# Substitutions in a nanobody against phosphoheptose isomerase

The target was phosphoheptose isomerase from the Patescibacteria group.

Target sequence: MNIRKNLEKHLKESIKVKRLLLDLCMDDVERVAKMLIETYWKYGGTVYLMGNGGSSCDAQHFAEELISAFETRERWSLPARVLSDNGAVITAIGNDFGFENIFSRQIEGAVGPGDLVIALSTSGNSENVLRAVRVAKERGARVVGFTGKDGGLLAHEVDVAIIVPSRSTAHIQECHITIAHAICDLLDKSFFSDNEE

Starting nanobody, numbered sequentially along the chain: QVQLVESGGGLVQAGGSLRLSCAASGITFSDFPFGWYRQAPGKERELVAGIAVIRGRTYYADSVKGRFTISRDNAKNTVYLQMNSLKPEDTAVYYCAALDIDNDLTVYWGQGTQVTVSS

A model of the two together, with the target as the first chain:
Amino acid sequence: MNIRKNLEKHLKESIKVKRLLLDLCMDDVERVAKMLIETYWKYGGTVYLMGNGGSSCDAQHFAEELISAFETRERWSLPARVLSDNGAVITAIGNDFGFENIFSRQIEGAVGPGDLVIALSTSGNSENVLRAVRVAKERGARVVGFTGKDGGLLAHEVDVAIIVPSRSTAHIQECHITIAHAICDLLDKSFFSDNEE
Amino acid sequence: QVQLVESGGGLVQAGGSLRLSCAASGITFSDFPFGWYRQAPGKERELVAGIAVIRGRTYYADSVKGRFTISRDNAKNTVYLQMNSLKPEDTAVYYCAALDIDNDLTVYWGQGTQVTVSS
Repeated sequence: MNIRKNLEKHLKESIKVKRLLLDLCMDDVERVAKMLIETYWKYGGTVYLMGNGGSSCDAQHFAEELISAFETRERWSLPARVLSDNGAVITAIGNDFGFENIFSRQIEGAVGPGDLVIALSTSGNSENVLRAVRVAKERGARVVGFTGKDGGLLAHEVDVAIIVPSRSTAHIQECHITIAHAICDLLDKSFFSDNEE
Repeated sequence: QVQLVESGGGLVQAGGSLRLSCAASGITFSDFPFGWYRQAPGKERELVAGIAVIRGRTYYADSVKGRFTISRDNAKNTVYLQMNSLKPEDTAVYYCAALDIDNDLTVYWGQGTQVTVSS
């Protein structure tokens, strides 16, 4: 095994996937960004985020950038909630109602018209995510998916899906957080531009 | 031609109140979110308050929360900033801003109205 060559291979693949993202996915990225901006400024709603494993980490990271700030010192806090980070809620619902309901039951109690649900699932086939998306749509929220691979069932059930063109969970999640940061950068600039007309 | 015209500024004693108005024309007013910004001499422009379109959800900077209230009247094409319990630190030029989500997030600015709070 050549340590340097193996590390470089991973980084080179990451760059390649991001180039493909630019070529293939930017229309969907733009639509998701606009929907998130509309949620806050058009509808006055809240953003709800969820995912399993590494996608839960991405959901928390994305939410943190909305609640606190990305790179702008004086942006007000934007309303966002993570459905995948409260262990007590997850274990109680999982134990009493089944793990497939850990997100959908939280959505049932909180989400409504004008809200946005962001579902992160690299395969697009996680049952607890799919059930949550269906409940969110029944409650009148708009729903977007951050996926990869072939998009799975999720890509057909959300209003807009970003399907990262990779089969690698690691490279898909790298792109998900990259896109989240790009969208947060845009949000920070939406009322902070010094562009006088 | 989009125009935002602020009014209602002036000189006021600390602890007093003022109500700023922003009359908007050249847009479909009810489709636009609005914000109030301020800029004190020698300082950067800072966001003070914002108001969403449909539900009218409001947002405030920590420095004004509980003292300032943003509102809108779609029938009059006007955005308001009610400023209570004014402090000398609130002295600034106040600007109304509208966000055009459908035009690459273009921000339309008013020309500003001066607020001066004396101690």

All structures and binding outcomes here are predictions from modeled interfaces, not measurements.

## 1. I101F

The CDR3 substitution I101F was predicted to impair binding. Isoleucine had rested against the target's helical residues K34, I37 and E38, whereas phenylalanine kept I37 and turned toward W41 and K42. The binder's D102 also lost its salt bridge to target K34, suggesting that the larger ring displaced the loop.

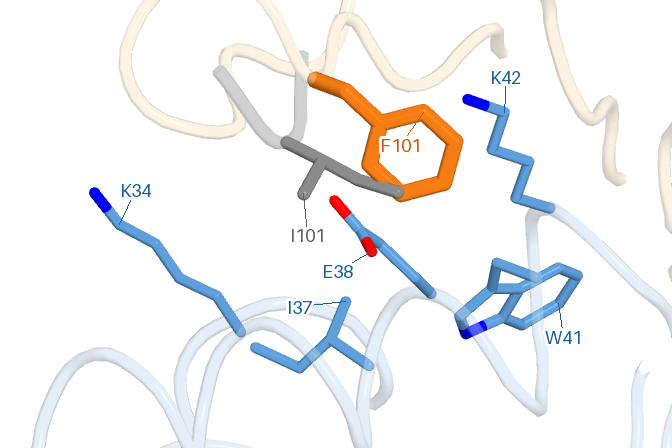
I101F near target K34, I37, E38, W41 and K42, with the old side chain in gray, the new one in orange and target residues in blue. Only one of the repeated predictions is pictured each time, with dashes for its possible hydrogen bonds; some don't hold up in repeat predictions, and the text doesn't count them.

## 2. V53W and R55Y

With V53W and R55Y in CDR2, predicted affinity fell sharply. Tryptophan kept valine's backbone hydrogen bond to target W41 but lost the one to K42. Tyrosine still lay against target Y43, but gave up arginine's contact with G114, hydrogen bond to the P113 backbone and salt bridge with D115. Either substitution could have been responsible.

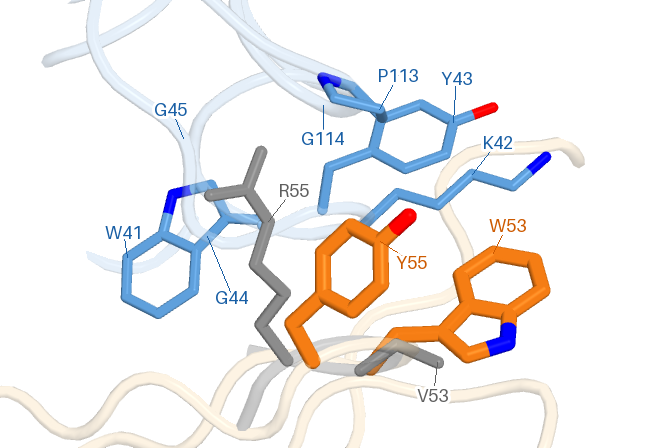
V53W and R55Y near target W41, K42, Y43, P113 and G114.

## 3. P33M

P33M, in CDR1, was predicted to be very harmful. Methionine preserved proline's contact with target W41 and reached W76 as well. In CDR3, however, I101 moved from target K34 and I37 toward W41 and K42, and D102 lost its salt bridge. Compact, rigid proline probably fitted beside W41 without disturbing the neighboring loop.

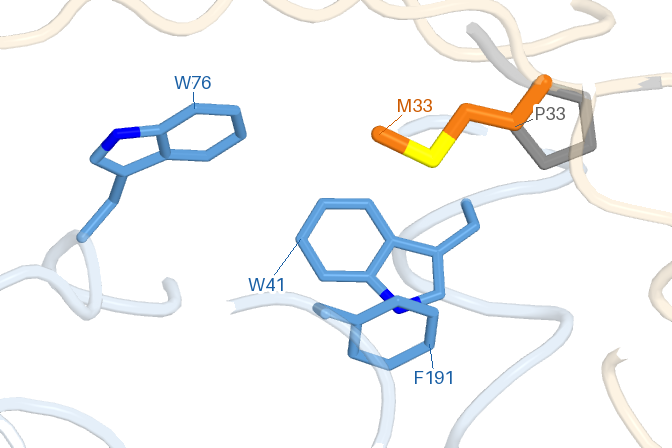
P33M with target W41, W76 and F191.

## 4. R57L

R57L, in CDR2, was predicted to be harmless but brought no gain, so it was not kept. Leucine retained contact with target G44 while losing arginine's contact with P79 and hydrogen bonds to T46 and the G45 backbone. Binder Y59 lost its hold on target Y40 and W41, and binder I54 gained a backbone hydrogen bond to G44. Arginine's polar contacts appeared to be dispensable.

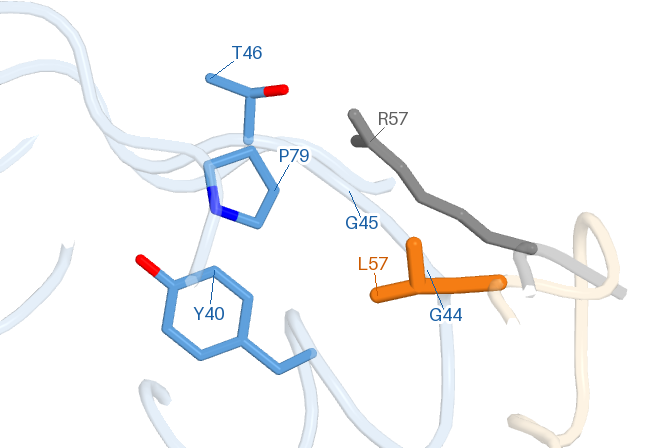
R57L beside target Y40, G44, G45, T46 and P79.

## 5. I54E and L105I

Together, I54E in CDR2 and L105I in CDR3 were expected to enhance affinity, and this variant became the current lead. Glutamate kept the backbone hydrogen bond to target K42 and the contacts with K42 and Y43. Isoleucine 105 stayed against target I37 and S190 but left L186. Binder V53 and R57 lost some hydrogen bonds, so the contacts did not explain the gain. An acidic side chain may suit the neighborhood of K42, although no salt bridge was seen.

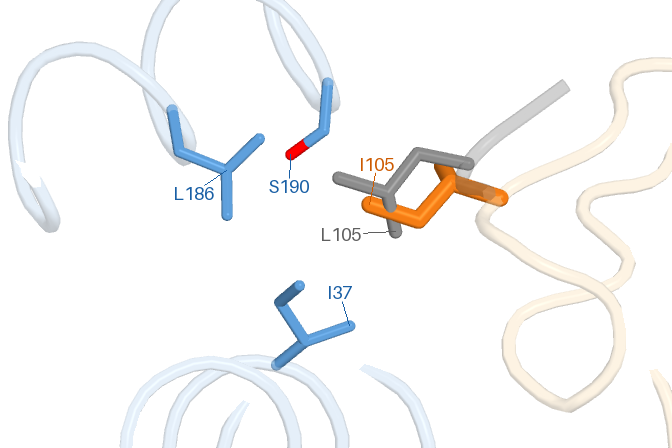
L105I with target I37, L186 and S190.

## 6. Y59A

The CDR2 variant Y59A was inferior to the current lead by the score. Alanine still touched target W76 but could not make tyrosine's hydrogen bond to the Y40 backbone. Tyrosine likely suits this spot because it offers both a broad ring and a hydroxyl that reaches the target's main chain.

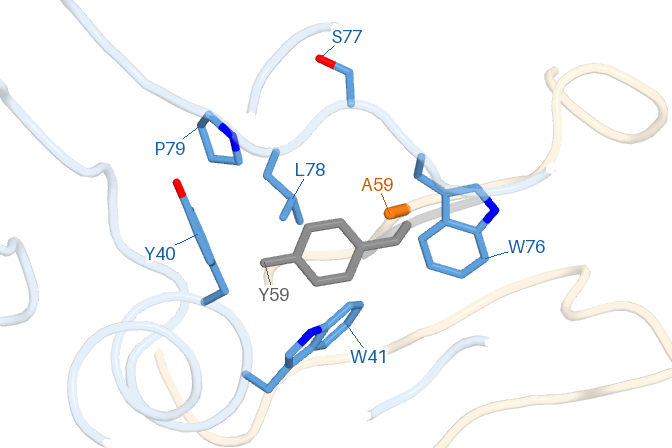
Y59A near target Y40, W41, W76 and P79.

## 7. V53H and R55Y

Combining V53H with R55Y was predicted to impair binding severely. Histidine made the same contacts as valine, with target W41 and K42. Tyrosine again kept only target Y43, losing G44, G114 and the polar links to P113 and D115. This pointed toward the loss of arginine, although both R55Y variants also placed a ring at position 53.

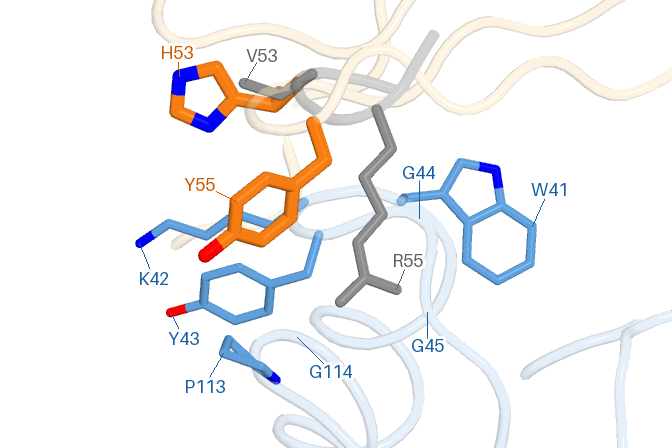
V53H and R55Y near target W41, K42, Y43, G44, P113 and G114.

## 8. I51A and R55L

Predicted affinity fell with the CDR2 pair I51A and R55L. Position 51 only grazed target W41 before and after. Leucine 55 found no stable contact, where arginine had stretched from target Y43 to D115. A shorter, uncharged side chain seemed a poor match for these loops, though alanine 51 may also have weakened the nanobody's own packing.

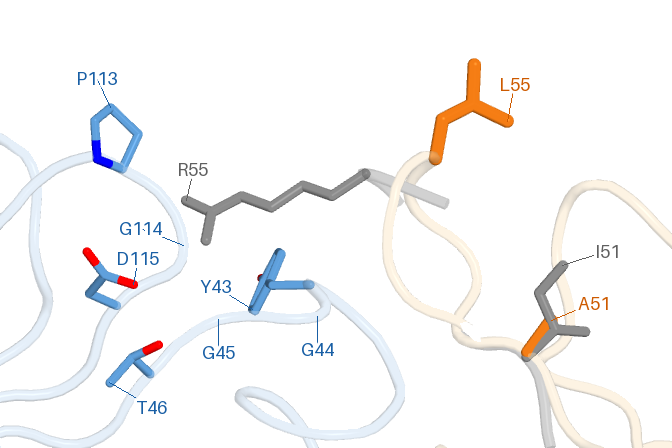
I51A and R55L with target Y43, G44, P113, G114 and D115.

## 9. R55E and Y59K

R55E with Y59K was expected to reduce affinity greatly. The complex could not be modeled reliably, so the new contacts were unknown. On chemical grounds, glutamate could repel target D115, arginine's former partner, while lysine lacks the ring that had lain against target W76.

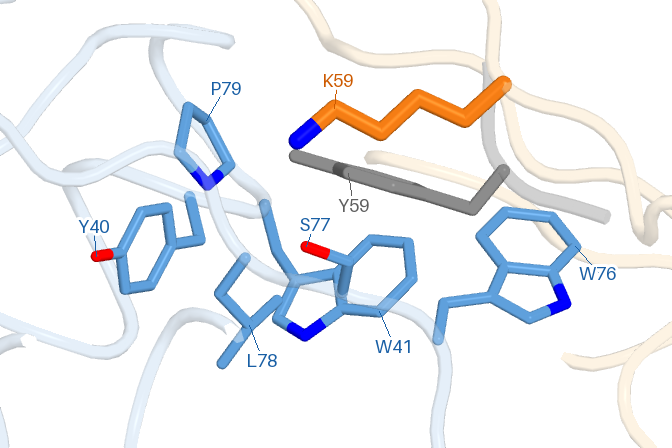
Y59K near target Y40, W41, W76 and P79.

## 10. D104V and I105L

D104V and I105L, both in CDR3, left predicted affinity about the same, and neither was kept. Valine removed a negative charge near target E30 but made no lasting contact. The restored leucine touched target L186 instead of I37 and S190. Either both changes mattered little or their effects canceled.

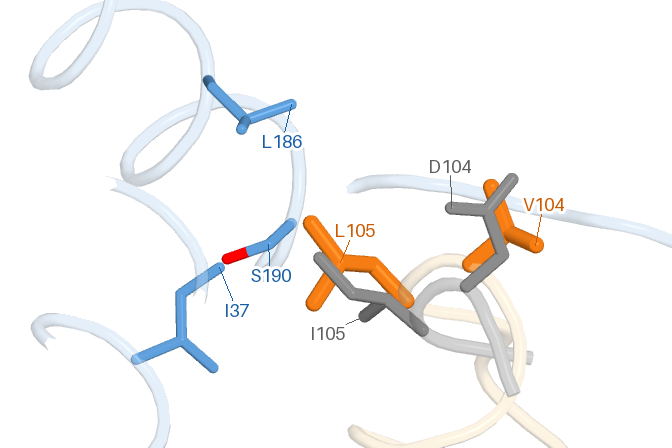
D104V and I105L with target I37, L186 and S190.

## 11. G50Y

For G50Y, in CDR2, predicted affinity dropped steeply. Glycine had only skimmed target W41 and W76, and tyrosine pressed against both. Yet binder A52 lost its contact with target W41, E54 its packing against K42, and R55 its contact with G44. The ring probably acted as a wedge where glycine had let the loop lie close.

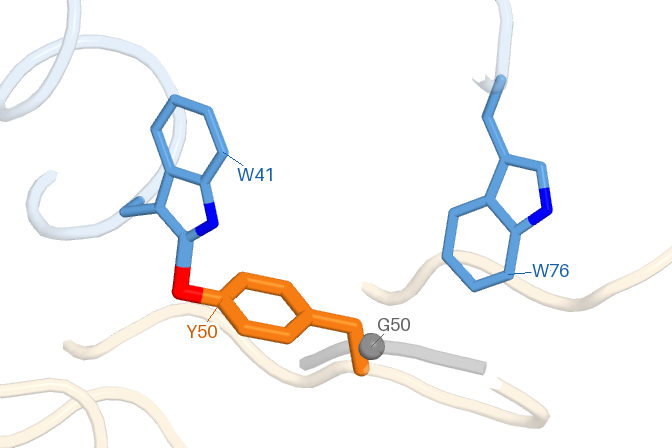
G50Y with target W41 and W76.

## 12. F34Y and L99Y

Pairing F34Y in CDR1 with L99Y in CDR3 was predicted to be harmless, but offered no advantage over the current lead. Binder residue 34 remained at the margin of target W41. Tyrosine 99 kept leucine's contact with W41 and added target F191, with no net benefit.

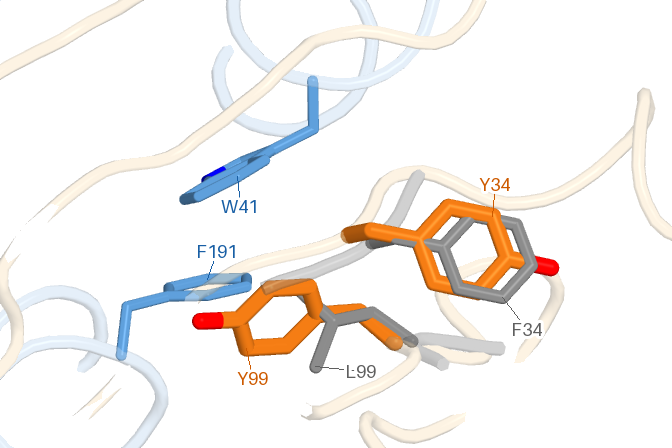
F34Y and L99Y with target W41 and F191.

## 13. F34Y

On its own, F34Y left predicted affinity essentially unchanged and was not carried forward. Either ring made only a glancing contact with target W41. This suggested that F34Y had not been hiding a benefit from L99Y in the previous variant.

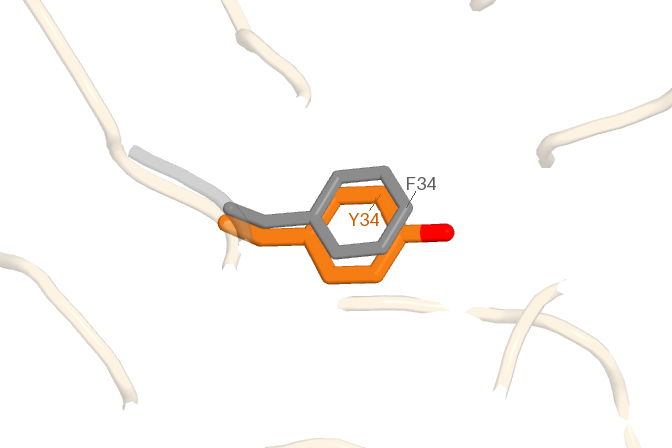
F34Y, with no target residue close enough to be drawn.

## 14. L99F

L99F was predicted to improve binding greatly, and it became the current lead. Leucine had touched only target W41, whereas phenylalanine engaged both W41 and F191. Binder I101 and D102 also drew away from target E38, relieving a like-charge pairing for D102. Since tyrosine had reached the same aromatic residues without a gain, the site probably favors a wholly nonpolar ring, with a hydroxyl being costly to fit or bury.

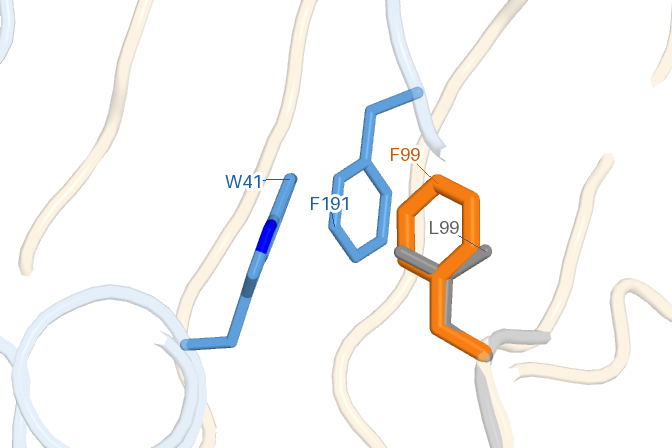
L99F with target W41 and F191.

## 15. R57K and N103G

R57K in CDR2 with N103G in CDR3 was superior by the score and became the current lead. Lysine stayed against target G44 but lost arginine's hydrogen bond to that residue's backbone. Position 103 only brushed target K34 in either form, and binder R55 slipped away from target Y43 and G44. These contacts did not account for the gain, and neither substitution was tested alone.

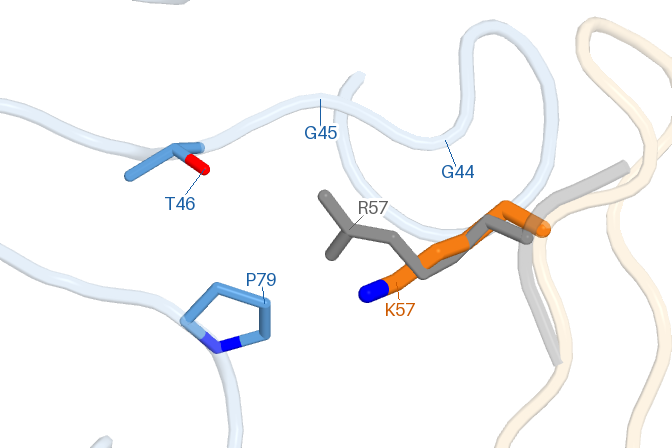
R57K near target G44, G45, T46 and P79.

## The best design

The best design carried I54E, R57K, L99F, N103G and L105I. It was predicted to bind far better than the starting nanobody, with a confidently modeled interface.

Final sequence: QVQLVESGGGLVQAGGSLRLSCAASGITFSDFPFGWYRQAPGKERELVAGIAVERGKTYYADSVKGRFTISRDNAKNTVYLQMNSLKPEDTAVYYCAAFDIDGDITVYWGQGTQVTVSS

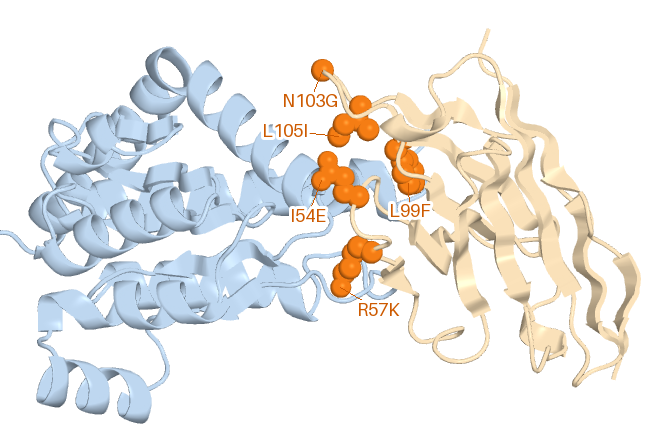
The whole final complex, with the target in pale blue, the binder in pale orange and side chains that differ from the start as orange spheres.

## What this target wants from a binder

The predictions favored nonpolar packing around the target's W41, W76 and F191. The clearest gain came from phenylalanine at binder position 99, against W41 and F191, where tyrosine gave no benefit. Binder P33, A52, I101, I105 and framework L47 completed this surface. Binder Y37 hydrogen-bonded to the target's F191 backbone, and binder R45 formed a salt bridge with target D194, though neither was varied.

In CDR2, the models favored backbone hydrogen bonds from V53 and E54 to target W41 and K42, and a tyrosine at 59 linking the target's Y40 backbone with W76. Arginine at 55, reaching the target's P113 backbone, also looked worth keeping. Every variant that replaced it fared worse, although each carried a second substitution and the D115 salt bridge was absent from the final model. Binder positions 34, 57, 104 and 105 appeared more tolerant.

The predictions argued against added bulk at binder positions 33, 50 and 101, and possibly 53, and against trimming Y59 to alanine. A larger side chain could gain contacts of its own while costing its neighbors theirs, so the fit of the whole loop was the better guide.